Side-chain swaps in a minibinder against a VOC domain-containing protein from Hyphomicrobiales

Target sequence: MSLFDHIGFKARDINRSLSFYESCMPELGLDVIARSGSGFFVSGGERAPVPFLWIYGGDPAGEHGEDRPGDRLHLMFTAGSREEVEAFYKAAIRAGGKDSGSPSYQGPEEMGYYAALVFDPDGNTLEAGFRERKR

Starting binder: GLSPEERFRQDVRQMADDVRELMPDKTVDASFDTDPDGRPYAELDVRDKDGNRIAFARLPMDHVEIGFNN

This is the structural model for those sequences.
Amino acid sequence: MSLFDHIGFKARDINRSLSFYESCMPELGLDVIARSGSGFFVSGGERAPVPFLWIYGGDPAGEHGEDRPGDRLHLMFTAGSREEVEAFYKAAIRAGGKDSGSPSYQGPEEMGYYAALVFDPDGNTLEAGFRERKR
Amino acid sequence: GLSPEERFRQDVRQMADDVRELMPDKTVDASFDTDPDGRPYAELDVRDKDGNRIAFARLPMDHVEIGFNN
């Protein structure tokens, strides 16, 4: 039997992507690991080495200068608090990410889902969300 | 052999099965569609028993690789 180990995807400018992910992933408790000229990894470090992201140099297929459905990766990360969501968002924006949804409750507030969304340098959507416990 | 799109669909279904095995109390939905240009993509949607989304990925076939243990 197999268990998935990672998701790999391309970054047009690997050095820009490395700088971006190094700025924002630690706010979610994730490590950027094993940097090289051909790519880097994002994981939970020694405690949670899998699954991981492998981000490597290359031109994403179908890139036309504007983002389209099917050309975009969308990944949702779990945050441990609203403060982590906010810190992730601020770090991502400061590192040159683009806003896709500032920190706020997504959907009905009584559902307790507090999240932020940004675009990485290649237009992939990163969503960080915190699920509040309900009474 | 399998075409690239058939292999992609197989890989996404295997990932969904792996998540179901790890999280037997969650609902995992793997869906497949094409964008307006005909490019295939998948969505993996994981929800708890109350219907709350707890994990989500959109995986364009042309932009992602899915690696498996073994």

Every structure here is computed, and whether a swap strengthens, weakens or preserves binding is likewise predicted rather than measured.

Trial 1. Introducing Ala55Glu and Ile66Glu into the binder is predicted to lower binding sharply. Ala55, in strand 3, originally grazes target Met76, and Ile66, in strand 4, grazes target His6. The variant cannot be placed reliably on the target. Burying charge along these strands may be costly, though neither swap is tested alone.

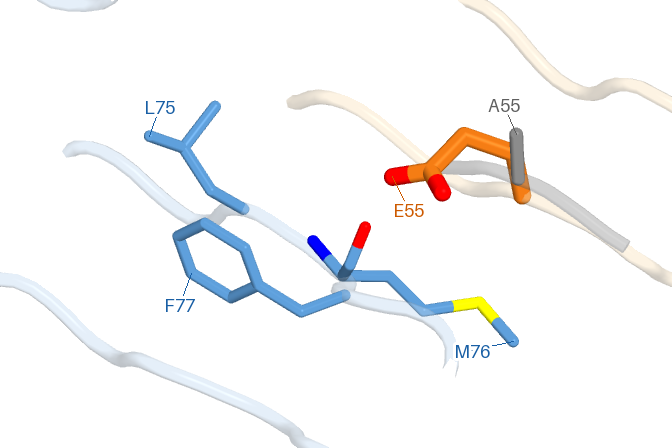
Ala55Glu, overlaid on the earlier pose near target Leu75, Met76 and Phe77, with the old side chain gray, the new one orange and target residues blue. The close-ups each come from a single predicted structure, whose polar contacts are dashed; some don't hold up in repeat predictions, and the text doesn't count them.

Trial 2. With Val64Ile, the predicted affinity falls steeply. The loop valine rests against target Leu73, whereas the isoleucine variant has no dependable bound structure. The swap adds just one carbon, so space may be tight, but the contacts do not explain so large a loss.

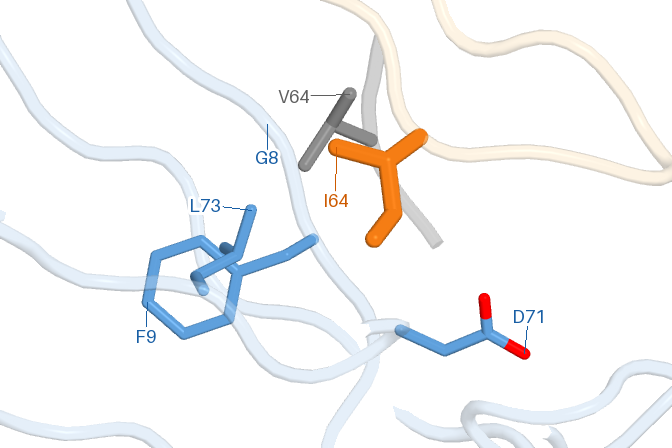
Val64Ile with target Gly8, Phe9, Asp71 and Leu73.

Trial 3. For the Asn70Gln variant, the computed affinity declines greatly. Asn70, the binder's last residue, only brushes target Ser2, yet lengthening it leaves the binding mode uncertain. That faint contact does not account for the result.

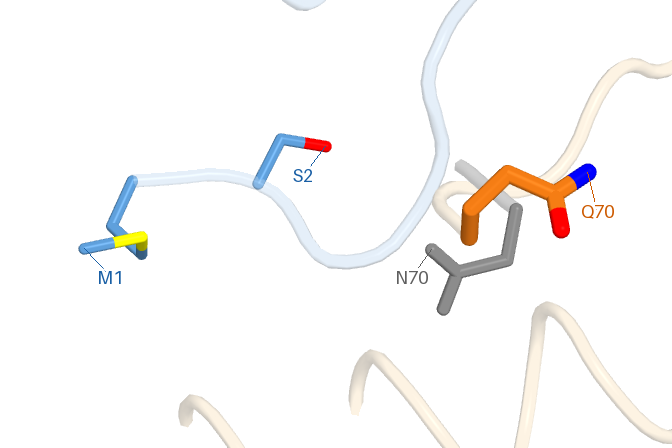
Asn70Gln with target Met1 and Ser2.

Trial 4. Set against the best design so far, Asp35Gly with Phe68Ala is predicted to underperform badly. Asp35, in strand 1, lies against target Gly70 and near the like-charged target Asp71, while the loop residue Phe68 leans on target Phe4. No convincing complex emerges. Lost aromatic packing or a strand loosened by glycine could outweigh any relief of repulsion.

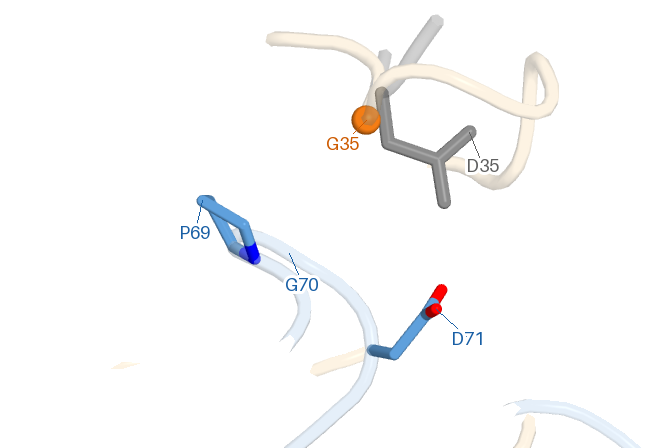
Asp35Gly with target Pro69, Gly70 and Asp71.

Trial 5. If Glu65Ala is made, binding is predicted to be much poorer. Glu65 pairs the backbone of strand 4 with that of target Gly8, and the variant finds no clear placement. Alanine could make the same backbone bond, so the glutamate side chain probably contributes something this contact does not reveal.

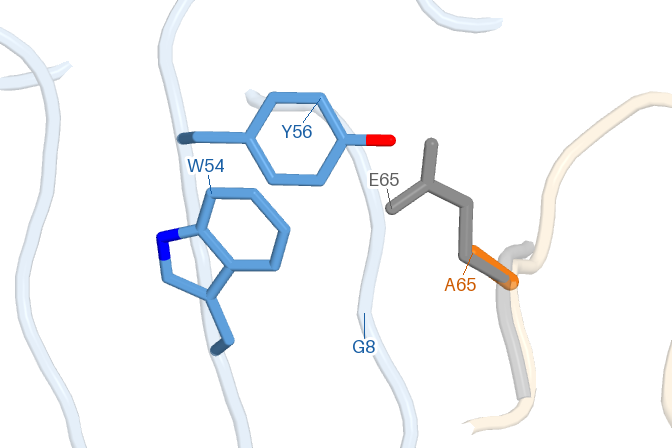
Glu65Ala with target Gly8, Trp54 and Tyr56.

Trial 6. The Asp18Gly change hurts predicted binding. From helix 1, Asp18 sits against target Leu3 and hydrogen-bonds to the backbone of target Phe4, while glycine merely skims target Ser2 and Leu3. The loss plausibly reflects a looser hold on the target's N-terminus, and glycine also tends to destabilize helices. The starting binder remains the best design so far.

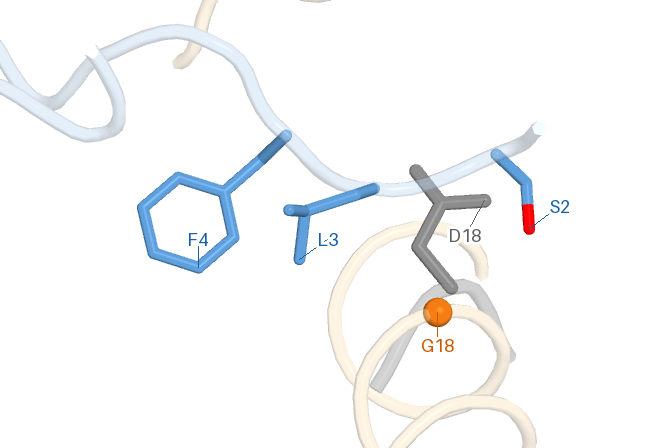
Asp18Gly with target Ser2, Leu3 and Phe4.

Trial 7. Introducing Met23Arg is predicted to raise binding. The methionine, in the loop after helix 1, has no persistent target contact, and arginine only just reaches target Pro49. Elsewhere, binder Ile66 and Phe68 settle against target Phe4 and Leu3, respectively, while binder Asp35, Arg39 and Arg53 lose contacts with target Gly70, His64 and Met76. The benefit may come from this shift in fit, since the arginine itself touches so little. Arg23 is carried forward.

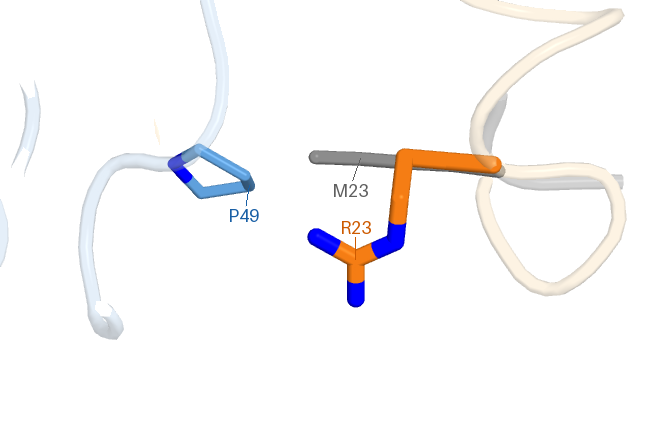
Met23Arg near target Pro49, with the old binder overlaid on the new pose.

Trial 8. With Glu21Leu and Asn52Met, the modelled affinity drops heavily. Glu21, in helix 1, lightly touches target Met1, and the loop residue Asn52 lies against target Arg131. The variant lacks a reliable bound arrangement. Hydrophobic side chains may suit these probably exposed sites poorly, but their separate effects are unknown.

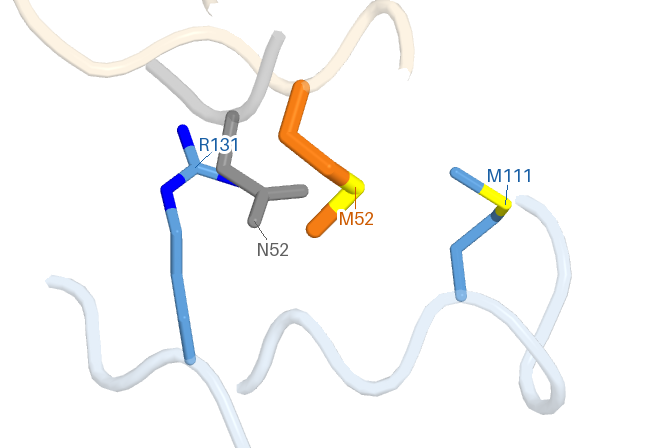
Asn52Met with target Met111 and Arg131.

Trial 9. For the His63Gln variant, the predicted affinity improves. In the best design so far, this loop histidine hydrogen-bonds to target Arg72. Glutamine instead rests against Arg72 and bonds to the backbone of target Asp71 and Leu73. Its flexible amide, both donor and acceptor, seems well suited to this stretch of main chain. Binder Arg23 also gains a hydrogen bond to the target Gly45 backbone, and binder Ala55 and Asp62 meet target Pro49 and Ala61, respectively. Gln63 is kept.

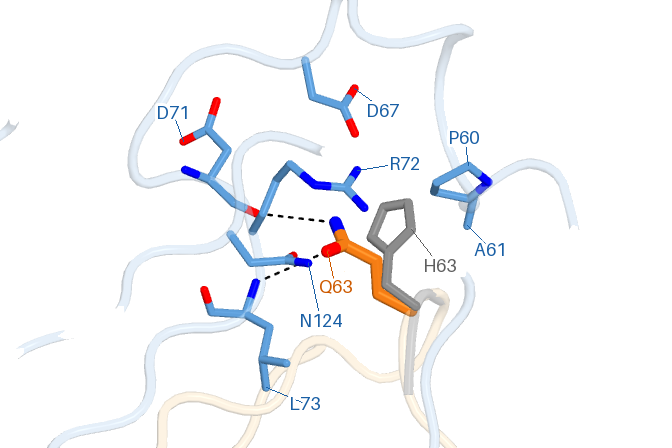
His63Gln with target residues including Asp71, Arg72 and Leu73.

Trial 10. The combination of Asn52Asp and Ile54Val is predicted to outperform the best design so far. Their contacts are unchanged: binder residue 52 lies against target Arg131, and the backbone of residue 54, in strand 3, bonds to target Thr78. In helix 1, Met15 moves from target Phe4 to Asp5, His6 and Val50, and Asp18 releases target Leu3 and Phe4. A negative charge beside Arg131 could help, as could the repacking, but neither swap can be credited alone. Both are carried forward.

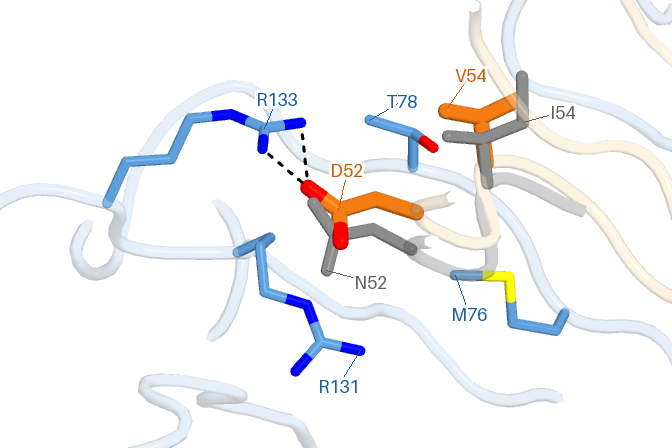
Ile54Val and Asn52Asp with target Met76, Thr78, Arg131 and Arg133.

Trial 11. If Leu59Gln is made, binding is expected to be far poorer. Leu59, in strand 3, nestles against target Ile7, and with glutamine no trustworthy complex forms. A polar amide is probably a poor substitute in this hydrophobic contact.

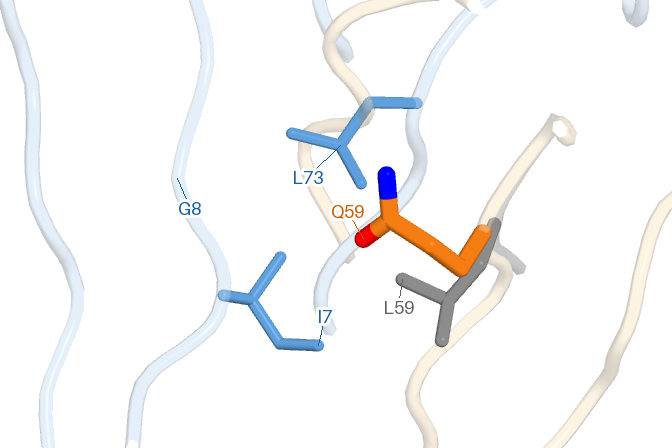
Leu59Gln, overlaid on the earlier pose near target Ile7, Gly8 and Leu73.

Trial 12. Making Arg23Tyr and Glu65Pro together severely hurts predicted binding. By now binder Arg23 lies along target Glu46 and bonds to the backbone of target Gly45, Glu46 and Ala48. Binder Glu65 pairs with target Gly8 and hydrogen-bonds to target Tyr56. The variant has no well-defined placement. Tyrosine cannot reproduce arginine's spread of donors, and proline lacks both a backbone NH and a carboxylate, so either swap could be responsible.

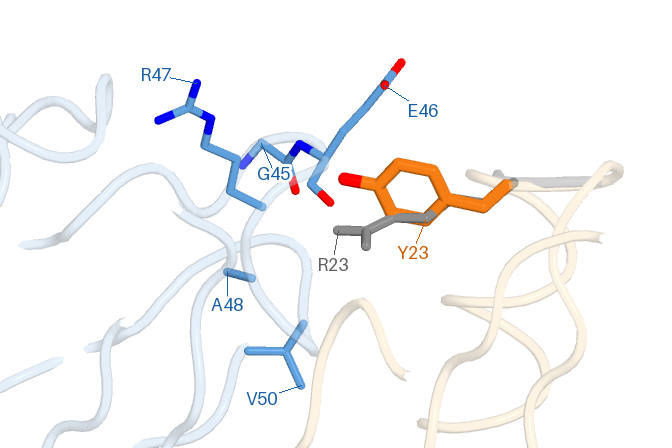
Arg23Tyr, overlaid on the earlier pose near target Gly45, Glu46, Arg47, Ala48 and Val50.

Trial 13. Introducing Leu22Ile and Arg58Thr is predicted to lower binding substantially. Leu22, in helix 1, touches target Met1, whereas isoleucine makes no lasting contact. In strand 3, threonine keeps the backbone pairing with target His74 and rests against that residue, but loses arginine's hydrogen bonds to the backbone of target Gly70 and Arg72. Binder Met15 and Asp18 return to their earlier contacts around target Phe4. Threonine is probably too short to reach the target loop, although the helix swap may share the cost.

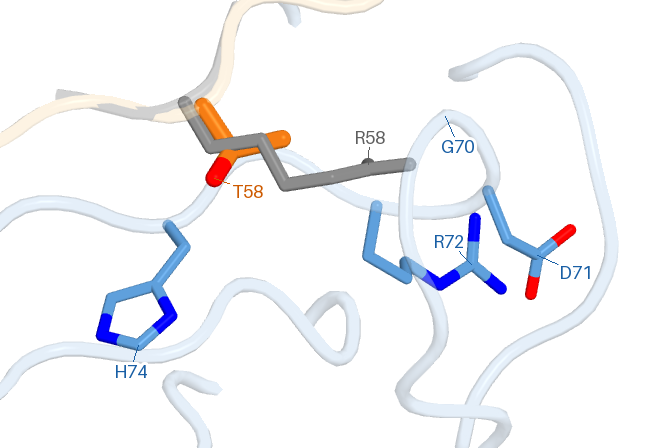
Arg58Thr with target Gly70, Asp71, Arg72 and His74.

Trial 14. With Asp35Ile and Ile66Lys, the computed affinity falls markedly. Binder Asp35 sits near the like charge of target Asp71, and binder Ile66 now packs against target Ile7. No credible bound structure results. As in trial 1, a charge replaces the hydrophobic residue 66, which suggests a common cause. However, trial 4 also replaces Asp35 and fares poorly, and neither position is changed alone.

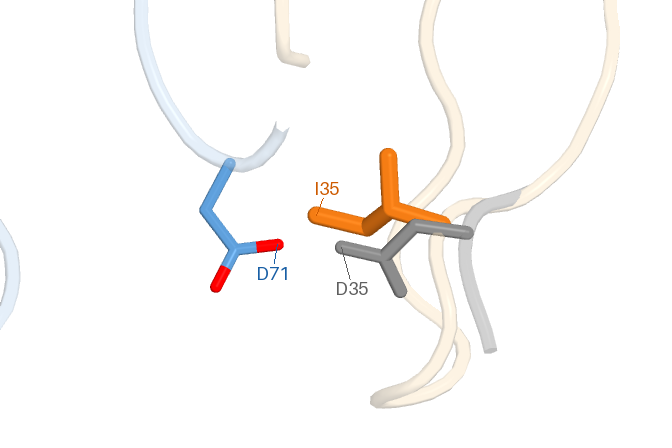
Asp35Ile, overlaid on the earlier pose near target Asp71.

Trial 15. For the Phe56Trp variant, the predicted affinity holds about steady. Either aromatic ring, projecting from strand 3, lies against target His74 and Met76, and the backbone pairing with Met76 persists. The site appears to have room for the larger ring without rewarding it. Phe56 stays.

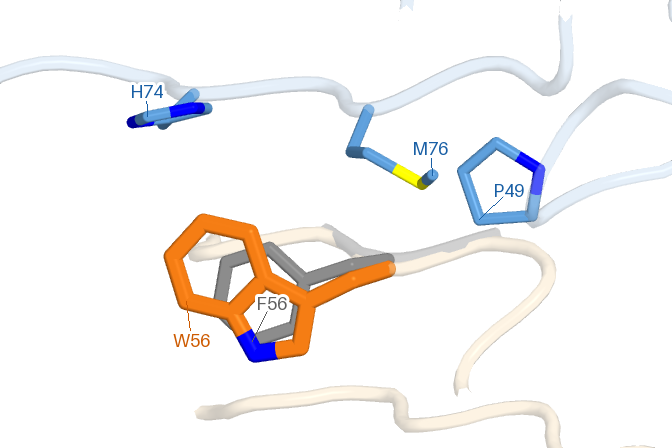
Phe56Trp with target Pro49, His74 and Met76.

Trial 16. Arg39Val is predicted to roughly match the best design so far. Arg39, in strand 2, sits near the similarly charged target Arg68. Valine removes that apparent repulsion but only grazes target His64, and binder Ile66 loses its contact with target Ile7. These effects may cancel, or each may be minor. The swap is not kept.

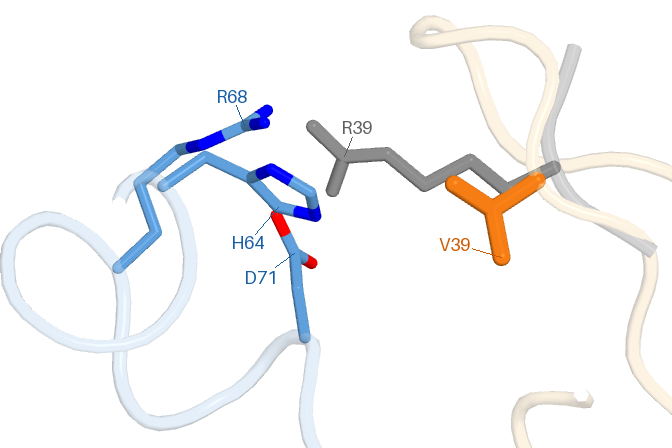
Arg39Val with target His64, Arg68 and Asp71.

The best design overall is that of trial 10, which carries Met23Arg, Asn52Asp, Ile54Val and His63Gln. It is predicted to bind far better than the starting binder, and its interface is modelled with confidence.

Final binder: GLSPEERFRQDVRQMADDVRELRPDKTVDASFDTDPDGRPYAELDVRDKDGDRVAFARLPMDQVEIGFNN

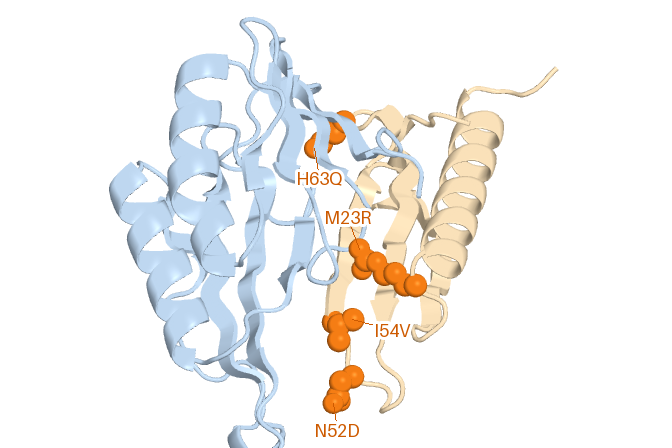
The final complex, with the target pale blue, the binder pale orange and side chains that differ from the start as orange spheres.

The predictions favor a binder that pairs its strands with the target's. Binder residues 56 and 58 bond backbone to backbone with target Met76 and His74, and residues 65 and 67 with target Gly8 and His6. Hydrophobic side chains accompany this pairing: Leu59, Val64 and Ile66 against target Ile7, and phenylalanine or tryptophan at position 56 over target His74 and Met76.

Around this core, the predictions favor long polar side chains that reach the backbone of target loops: Arg23 for the loop from Gly45 to Ala48, and Arg58 and Gln63 for the loop from Gly70 to Leu73. Binder Glu65 bonds to target Tyr56, and binder Asp37, Asp50 and Asp52 sit by target Arg68, Arg133 and Arg131, respectively, although the value of these aspartates is not isolated.

The models disfavor glutamine at binder position 59, isoleucine at 64, alanine at 65, glycine at 18 and, for unclear reasons, glutamine at 70. On the weaker evidence of paired swaps, they also argue against charge at 55 or 66, proline at 65, and replacing Arg23, Arg58, Asp35 or Phe68.